# Antibody mutations at the surface of a TfoX/Sxy family protein

The target is a TfoX/Sxy family protein from Acidimicrobiia, or possibly one domain of it. The site is mostly loops and strands, with exposed phenylalanine and methionine side chains among lysines and arginines.

Target sequence: MGEKGARTTGDAAAAAEHLVDALQSLGAVRSKKMFGGFGIFCDDVMFGLVDSAGAGFFRAADEQIADLEAKGSVGHGRMPYWSISQSELGDEDALMARASVALETARAAKKK

Starting antibody Fv: VH: QVQLVQSGAEVKKPGASVKVSCKASGYTFTDALINWMRQAPGQGLEWMGWIFPNDNLTTYADKFQGRVTFTLDTSISTAYMELSRLRSDDTAVYYCAREDVEDDKMALDKWGQGTLVTVSS VL: DVVMTQSPLSLPVTLGQPASISCRSSQSVQDSGGYNLLHWYLQKPGQSPQLLIYGASNRAWGVPDRFSGSGSGTDFTLKISRVEAEDVGVYYCMQLLYKPQTFGQGTKLEIK

Here is the predicted structure of the unmutated complex.
């Protein structure tokens, strides 16, 4: 629950903190206030997003999108990031698999 | 004193390309999106897409996909919009606008002065 | 595409009288955290647009308090409590929740 006019709420901050904690094996994972919620970074590379309601999203490569949509993932609406399901959040191996692909996609894009 | 200063008016023939520049000052260029809009004479505003100077991520409206390219020169805090295969109905004033992504407004809070592009045979 | 419909499209007003402009979206522009990504702009004659209201109801820096915004989801209103000569121009609503970001058709305010 957040203050009036503040879109980044305690739920969003808690969700971002949870993702950062869960993803530490990828490297130096941190969050930063962005896009009305939180950007999720490894070093200086953004690969995830938590929106103002606390919903998590990972960057998706173009070739992933059809499969993600078929599985019920939804796009962020503005960023090329696709939602993380509750089942993925509860499955450490699935979460890490999604996150690893997102980070590699973001690293490849930033190098170009 | 955030400013976005655009390049001057252009006259082009159908089939040509145009490149409009947008030089930013008064803020950290990598902290905000640059959005591009256009406005045909006597008509409303139309969004074309944005670029994020932080990582060169671009998004184009589907209508312009394949004809528009956004680029940057971060050393001079400048964004560019190039529109190719121009048609007479591309005649418009083109605007750049800042969207601060670390601000929870997520609004186009500063606009350039506009660049008239006229496409005529 | 999210269609933004403004009403009226032409608004002649007597100086000192109130004015009201409606903006309706074809789908909700409220994000999952409850924030309305709906902004109002004024384009004065011969000028570029300027931000008036962000997030449906928040006045931008330097905007007089005679301007107010209200609404949520799909129905939004901009009000001017007492119209002044410098208020002449075209008013646009804009949604930024969904790609493509879209504007209303504009409402031309004139002094009669």
């Amino acid at each position: 629950m957040g203050e009036k006019g503040a879109r980044t709420t305690g739920d969003a901050a808690a969700a971002a903190e949870h993702l950062v904690d869960a993803l530490q094996s990828l490297g130096a994972v941190r969050s930063k206030k962005m896009f009305g919620g939180f950007g999720i970074f490894c070093d200086d590379v953004m690969f995830g997003l938590v929106d103002s309601a606390g919903a998590g999203f990972f960057r998706a490569a173009d070739e992933q999108i059809a499969d993600l949509e078929a599985k019920g993932s939804v796009g962020h609406g503005r960023m090329p990031y696709w939602s993380i399901s509750q089942s993925e959040l509860g499955d450490e191996d699935a979460l890490m698999a999604r996150a690893s692909v997102a980070l590699e996609t973001a690293r490849a894009a930033k190098k170009k | 004193q955030v400013q976005l200063v655009q390049s001057g008016a252009e006259v082009k023939k159908p089939g040509a390309s145009v490149k409009v520049s947008c030089k930013a000052s008064g803020y950290t260029f990598t902290d905000a999106l640059i959005n591009w809009m256009r406005q045909a004479p006597g008509q409303g505003l139309e969004w074309m897409g944005w670029i994020f100077p932080n990582d060169n991520l671009t998004t184009y409206a589907d209508k312009f996909q394949g004809r528009v390219t956004f680029t940057l020169d971060t050393s001079i805090s400048t964004a560019y919009m190039e529109l190719s295969r121009l048609r007479s109905d591309d005649t418009a004033v083109y605007y750049c606008a800042r969207e601060d992504v670390e601000d929870d407004k997520m609004a186009l809070d500063k606009w350039g002065q506009g660049t008239l592009v006229t496409v005529s045979s | 595409d999210v269609v933004m419909t403004q009403s009226p499209l032409s608004l002649p007003v007597t100086l000192g009288q109130p004015a009201s402009i409606s903006c309706r979206s074809s789908q909700s522009v409220q994000d999952s955290g409850g924030y309305n990504l709906l902004h109002w702009y004024l384009q004065k004659p011969g000028q570029s647009p300027q931000l008036l209201i962000y997030g449906a109801s928040n006045r931008a820096w330097g905007v007089p308090d005679r301007f107010s915004g209200s609404g949520s989801g799909t129905d939004f209103t901009l009000k001017i409590s007492r119209v002044e000569a410098e208020d002449v121009g075209v008013y646009y609503c804009m949604q930024l929740l969904y790609k493509p970001q879209t504007f209303g058709q504009g409402t031309k305010l004139e002094i009669k």

All structures and binding changes here are computed, and none has been confirmed by measurement. Numbering runs sequentially along each chain rather than by an antibody scheme. Binder residues are marked VH or VL, and unmarked ones belong to the target. Each mutant is compared with the baseline, the best design so far.

## VH CDR3 and CDR2

The first mutant has leucine in place of VH Met106, and the prediction is an improvement. Methionine lies against the target's Phe35 and Gly36, whereas leucine touches only Phe35. Elsewhere, VH Asn56 gains a hydrogen bond to the Lys112 backbone and VH Asp104 a salt bridge with Lys33. The less flexible leucine may help settle the loop. It joins the baseline.

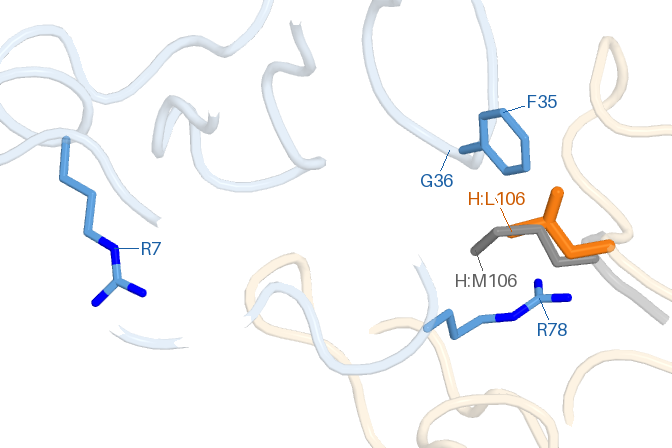
Leucine (orange) in place of VH Met106 (gray), with target Arg7, Phe35, Gly36 and Arg78 in blue. Throughout, dashed lines are the polar contacts of just the one model drawn; the text counts only contacts that most of the models share.

For binding to the target, aspartate in place of VH Asn54 with isoleucine in place of VH Leu106 is predicted to be harmful. Isoleucine still meets Phe35, and aspartate only grazes Phe41 and Lys110, much as asparagine grazes Lys110. These contacts don't explain the loss.

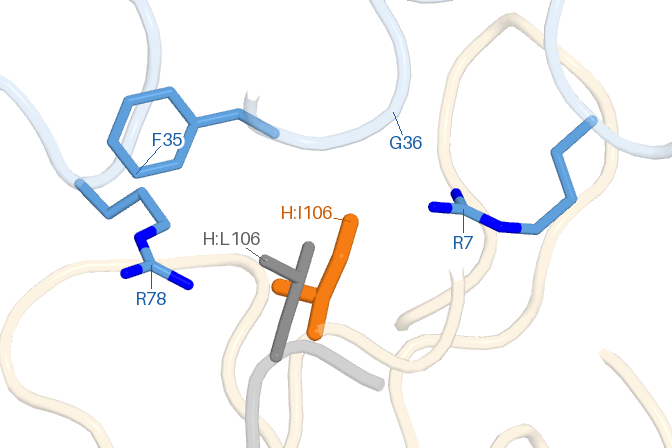
Isoleucine in place of VH Leu106, near target Phe35 and Gly36.

With leucine in place of VH Val101, predicted affinity is compromised. Both residues rest on Phe35 and share a backbone hydrogen bond with it, and leucine also reaches Met34. The loop gains contacts near the target's N-terminus, but VH Leu33 leaves Phe35 and the Lys33 salt bridge opens. The longer side chain may displace its neighbors.

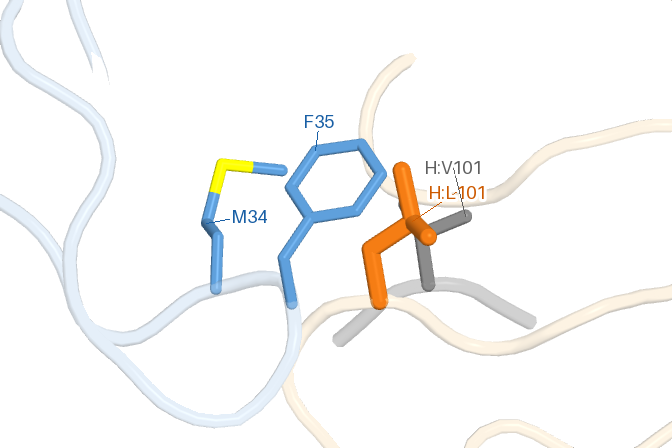
Leucine in place of VH Val101, beside target Met34 and Phe35.

Once it has tyrosine in place of VH Asn54 and serine in place of VL Tyr98, the antibody is expected to bind more tightly. Where asparagine only brushes Lys110, the new tyrosine lies against Phe41 and hydrogen-bonds to the Asp44 backbone. Serine gives up most of a contact with Gly77. The new ring plausibly helps, though neither mutation is tested alone. Both carry forward.

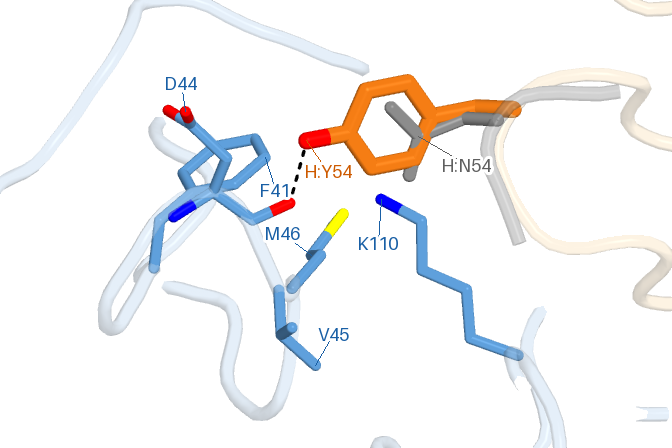
Tyrosine in place of VH Asn54, with target Phe41, Asp44 and Lys110.

## Around the target's Phe35 and Met79 loops

If we introduce methionine in place of VH Leu33 and alanine in place of VL Gly33, we see looser predicted binding. Methionine keeps the Phe35 contact and adds Met79. Alanine touches Ser52 and Ala53 but lacks glycine's backbone hydrogen bond to Ser52, which the added packing may not repay.

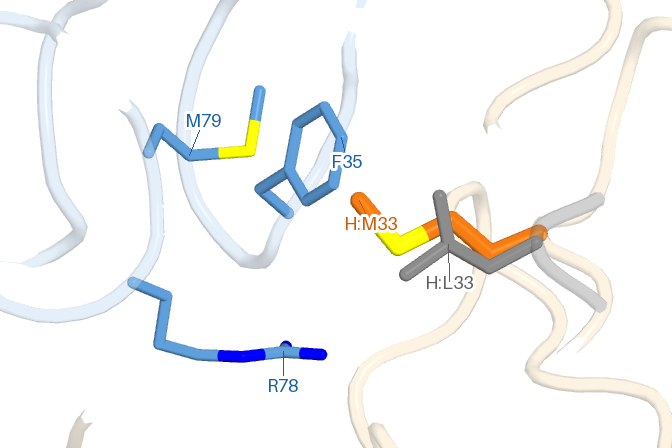
Methionine in place of VH Leu33, with target Phe35, Arg78 and Met79.

Threonine in place of VH Asn56 with phenylalanine in place of VH Leu57 amounts to a predicted setback. Threonine trades a faint Lys112 contact for a hydrogen bond to the Ala109 backbone, while phenylalanine keeps Pro80 and adds Arg59. Nothing in these contacts accounts for the result.

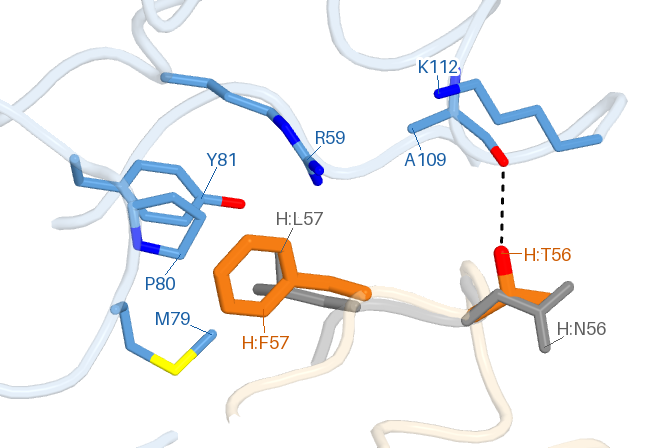
Threonine and phenylalanine in place of VH Asn56 and Leu57, near target Arg59, Pro80 and Ala109.

For modelled binding, proline in place of VH Phe52 with alanine in place of VL Leu96 is very harmful. The phenylalanine covers Met34 and Phe35, while proline makes no lasting contact. The hydrogen bond from the VL 96 backbone to Arg78 also goes, as does the salt bridge from VH Asp55 to Arg59. Uncovering the hydrophobic patch is one likely cost.

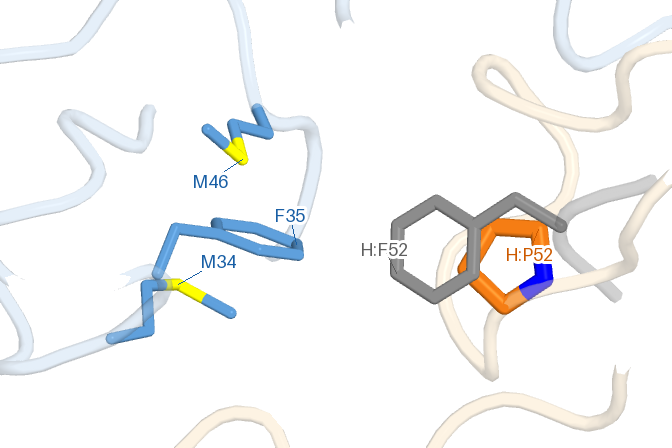
Proline in place of VH Phe52, with target Met34, Phe35 and Met46.

With glycine in place of VH Leu33, computed affinity is severely compromised. Glycine has no side chain to set against Phe35, and the same links to Arg59 and Arg78 disappear. Since this mutation stands alone, it suggests that leucine both covers Phe35 and supports the surrounding interface.

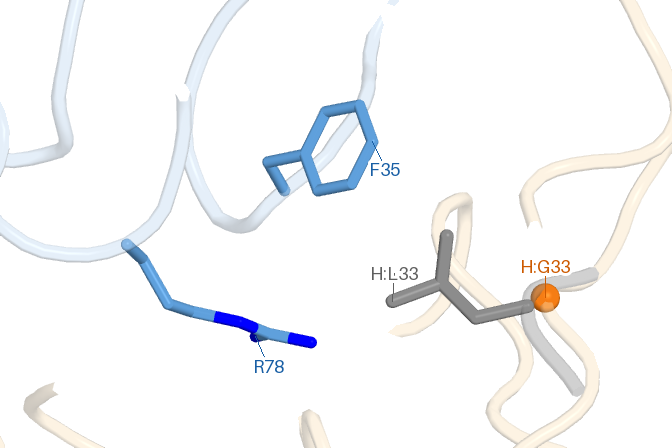
Glycine in place of VH Leu33, near target Phe35 and Arg78.

Once tryptophans stand in place of VH Glu102 and VH Leu106, the antibody is predicted to bind far more loosely. The first spreads over Lys32, Lys33 and Met34 but forfeits the Lys32 salt bridge. The second keeps Phe35, bonds to its backbone and reaches His76 and Arg78. Meanwhile VL loses hydrogen bonds to Ser52 and Gly77, perhaps because the bulky rings push it away.

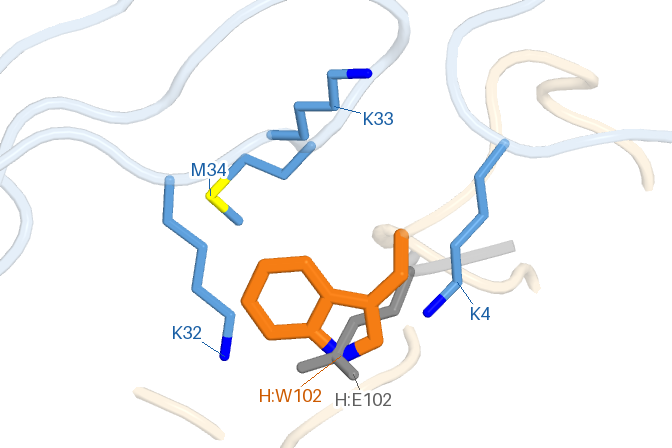
Tryptophan in place of VH Glu102, with target Lys32, Lys33 and Met34.

## VL CDR1 and CDR3

If we put proline in place of VL Ser32 and serine in place of VL Pro100, we see tighter predicted binding. Proline rests against Asp51 instead of hydrogen-bonding to it, and VL position 100 has no stable target contact either way. VH Leu106 now reaches Arg7, while VL Lys99 loses its backbone bond to Gly77. Proline restricts the backbone and may hold CDR1 in a useful shape. Both mutations enter the baseline.

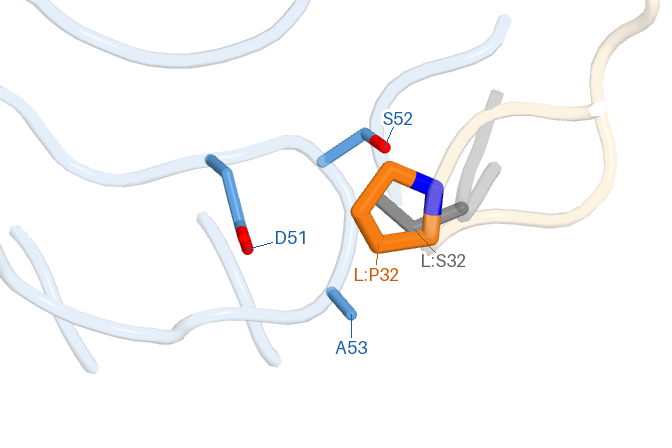
Proline in place of VL Ser32, beside target Asp51, Ser52 and Ala53.

Serine back in place of VL Pro32, with aspartate in place of VL Gln101, is a computed setback. The Asp51 hydrogen bond returns, and a glancing contact with Arg78 becomes a salt bridge. Losing proline's rigidity, or stripping water from the new charge, could outweigh those gains.

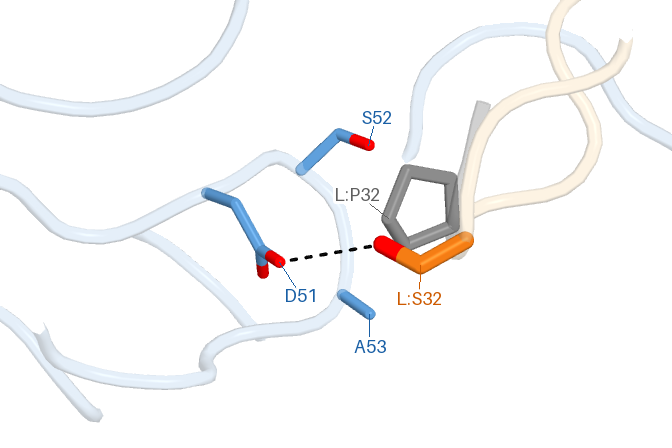
Serine in place of VL Pro32, beside target Asp51, Ser52 and Ala53.

## VH CDR3 along the target backbone

For predicted binding, isoleucine in place of VH Val101 with glutamine in place of VL Ser98 is inconsequential. Isoleucine keeps valine's packing and backbone bond with Phe35 and adds Met34, while glutamine, like serine, only skims the target. Isoleucine shares valine's beta branching, which may be why it seems better tolerated than leucine. The baseline stays.

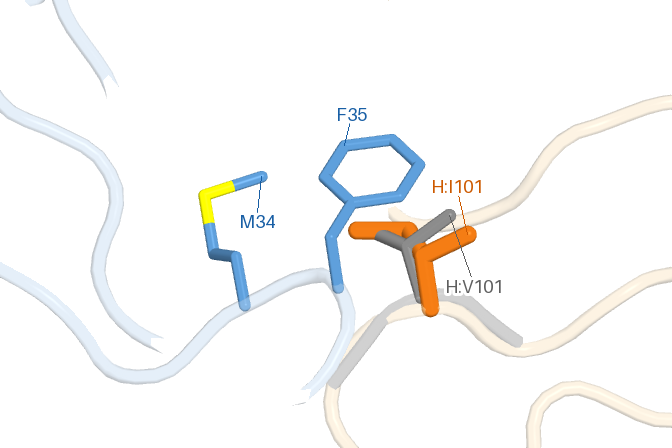
Isoleucine in place of VH Val101, with target Met34 and Phe35.

With proline in place of VH Val101 and aspartate in place of VL Pro32, modelled affinity is badly compromised. The backbone bond to Phe35 survives, but the packing does not. VH Glu102 loses Lys32, which pairs with VH Asp31 instead, and VH Asp104 loses its bond to Arg7. The new aspartate leaves Asp51, possibly through charge repulsion.

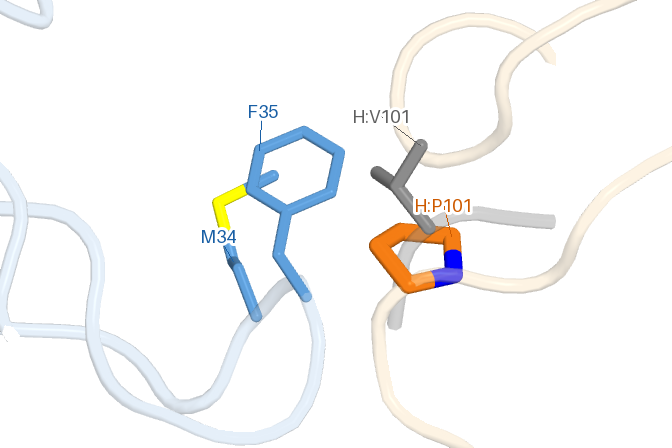
Proline in place of VH Val101, with target Met34 and Phe35.

## VH CDR2 and the target's basic residues

Once it has aspartate in place of VH Tyr54 and methionine in place of VH Val101, the antibody is expected to bind more loosely. Aspartate forms a salt bridge with Lys110 but abandons Phe41 and Asp44. Methionine covers Met34 and Phe35 without valine's backbone bond, and VH Glu102 again loses Lys32. Either mutation could be responsible.

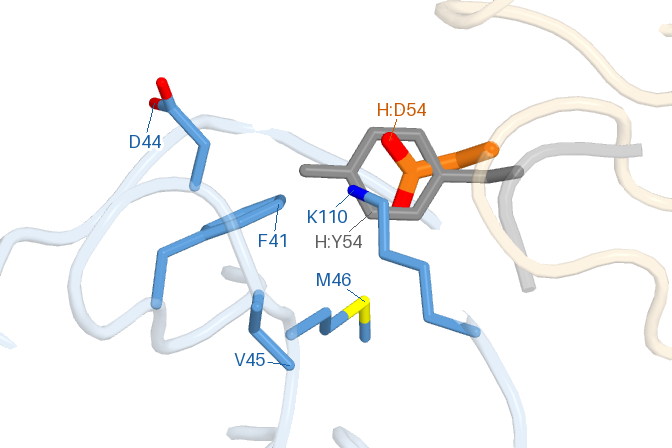
Aspartate in place of VH Tyr54, with target Phe41, Asp44 and Lys110.

If we introduce tyrosine in place of VH Asp55 and phenylalanine in place of VL Leu96, we see looser computed binding. Tyrosine bonds to Tyr81 and the Met46 backbone and packs broadly, but sacrifices the Arg59 salt bridge. Phenylalanine, like leucine, only brushes Arg78. VH Trp50 loses Met79 and VH CDR3 loses contacts with Arg7, so making room for the rings may disturb the wider fit.

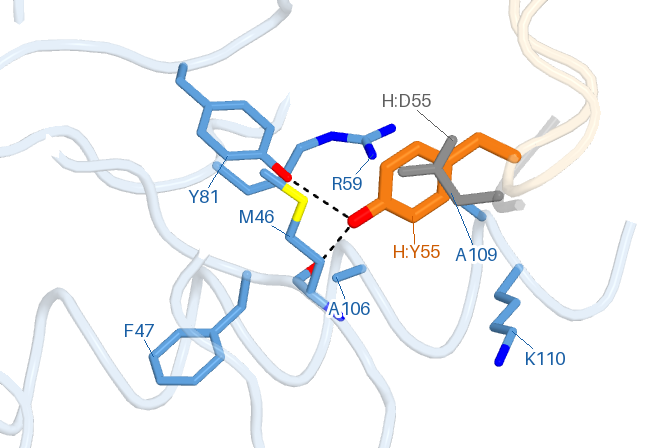
Tyrosine in place of VH Asp55, among target Met46, Arg59, Tyr81 and Lys110.

Tryptophan in place of VL Tyr35 with tyrosine in place of VL Gln101 comes out as a predicted setback. The new tyrosine lies along Arg78 and hydrogen-bonds to it, where glutamine hardly reaches. Tryptophan, however, trades packing against Arg7 for slight contacts with Met1, Thr8 and Thr9. Aromatic rings pair well with arginine, so that loss may matter.

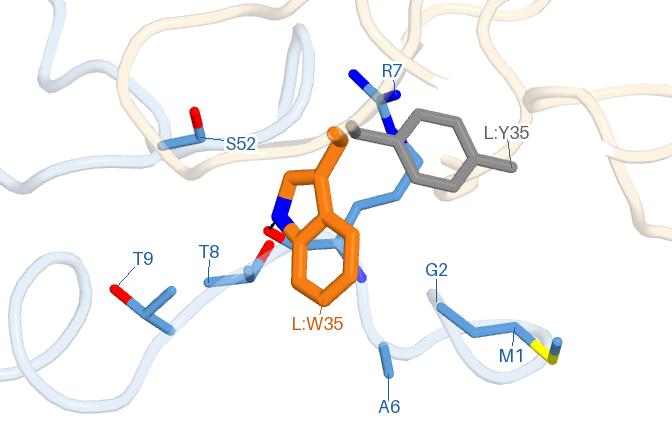
Tryptophan in place of VL Tyr35, near target Met1, Arg7, Thr8 and Thr9.

## The whole interface

The best design of the series carries VH Tyr54 and Leu106 with VL Pro32, Ser98 and Ser100. It is predicted to bind far better than the start, and its interface is modelled with confidence.

Final sequence: VH: QVQLVQSGAEVKKPGASVKVSCKASGYTFTDALINWMRQAPGQGLEWMGWIFPYDNLTTYADKFQGRVTFTLDTSISTAYMELSRLRSDDTAVYYCAREDVEDDKLALDKWGQGTLVTVSS VL: DVVMTQSPLSLPVTLGQPASISCRSSQSVQDPGGYNLLHWYLQKPGQSPQLLIYGASNRAWGVPDRFSGSGSGTDFTLKISRVEAEDVGVYYCMQLLSKSQTFGQGTKLEIK

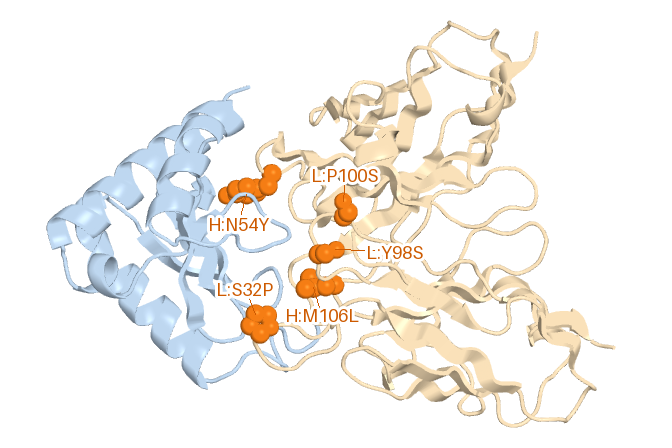
The final complex, with the target pale blue, the binder pale orange and side chains that differ from the start as orange spheres.

The predictions favor a closely fitted hydrophobic cluster around the target's Phe35: leucines at VH 33 and 106, phenylalanine at VH 52, and a beta-branched residue at VH 101 that keeps the backbone hydrogen bond. Beside it, VH Tyr54 meets Phe41 and Asp44, while VH Trp50 and Leu57 cover Met79.

Around that core, the favored design has acidic side chains at VH 55, 99 and 102 and VL 31, facing Arg59, Arg78, Lys32 and Arg7 respectively. VL Pro32, Gly33 and Tyr35 fit against Asp51, Ser52 and Arg7. Many of these preferences rest on paired mutations or on contacts alone, so the firmest are those at VH 33, 101 and 106.

The predictions argue against stripping side chains from around Phe35, crowding VH CDR3 with large rings, and trading established salt bridges for extra packing.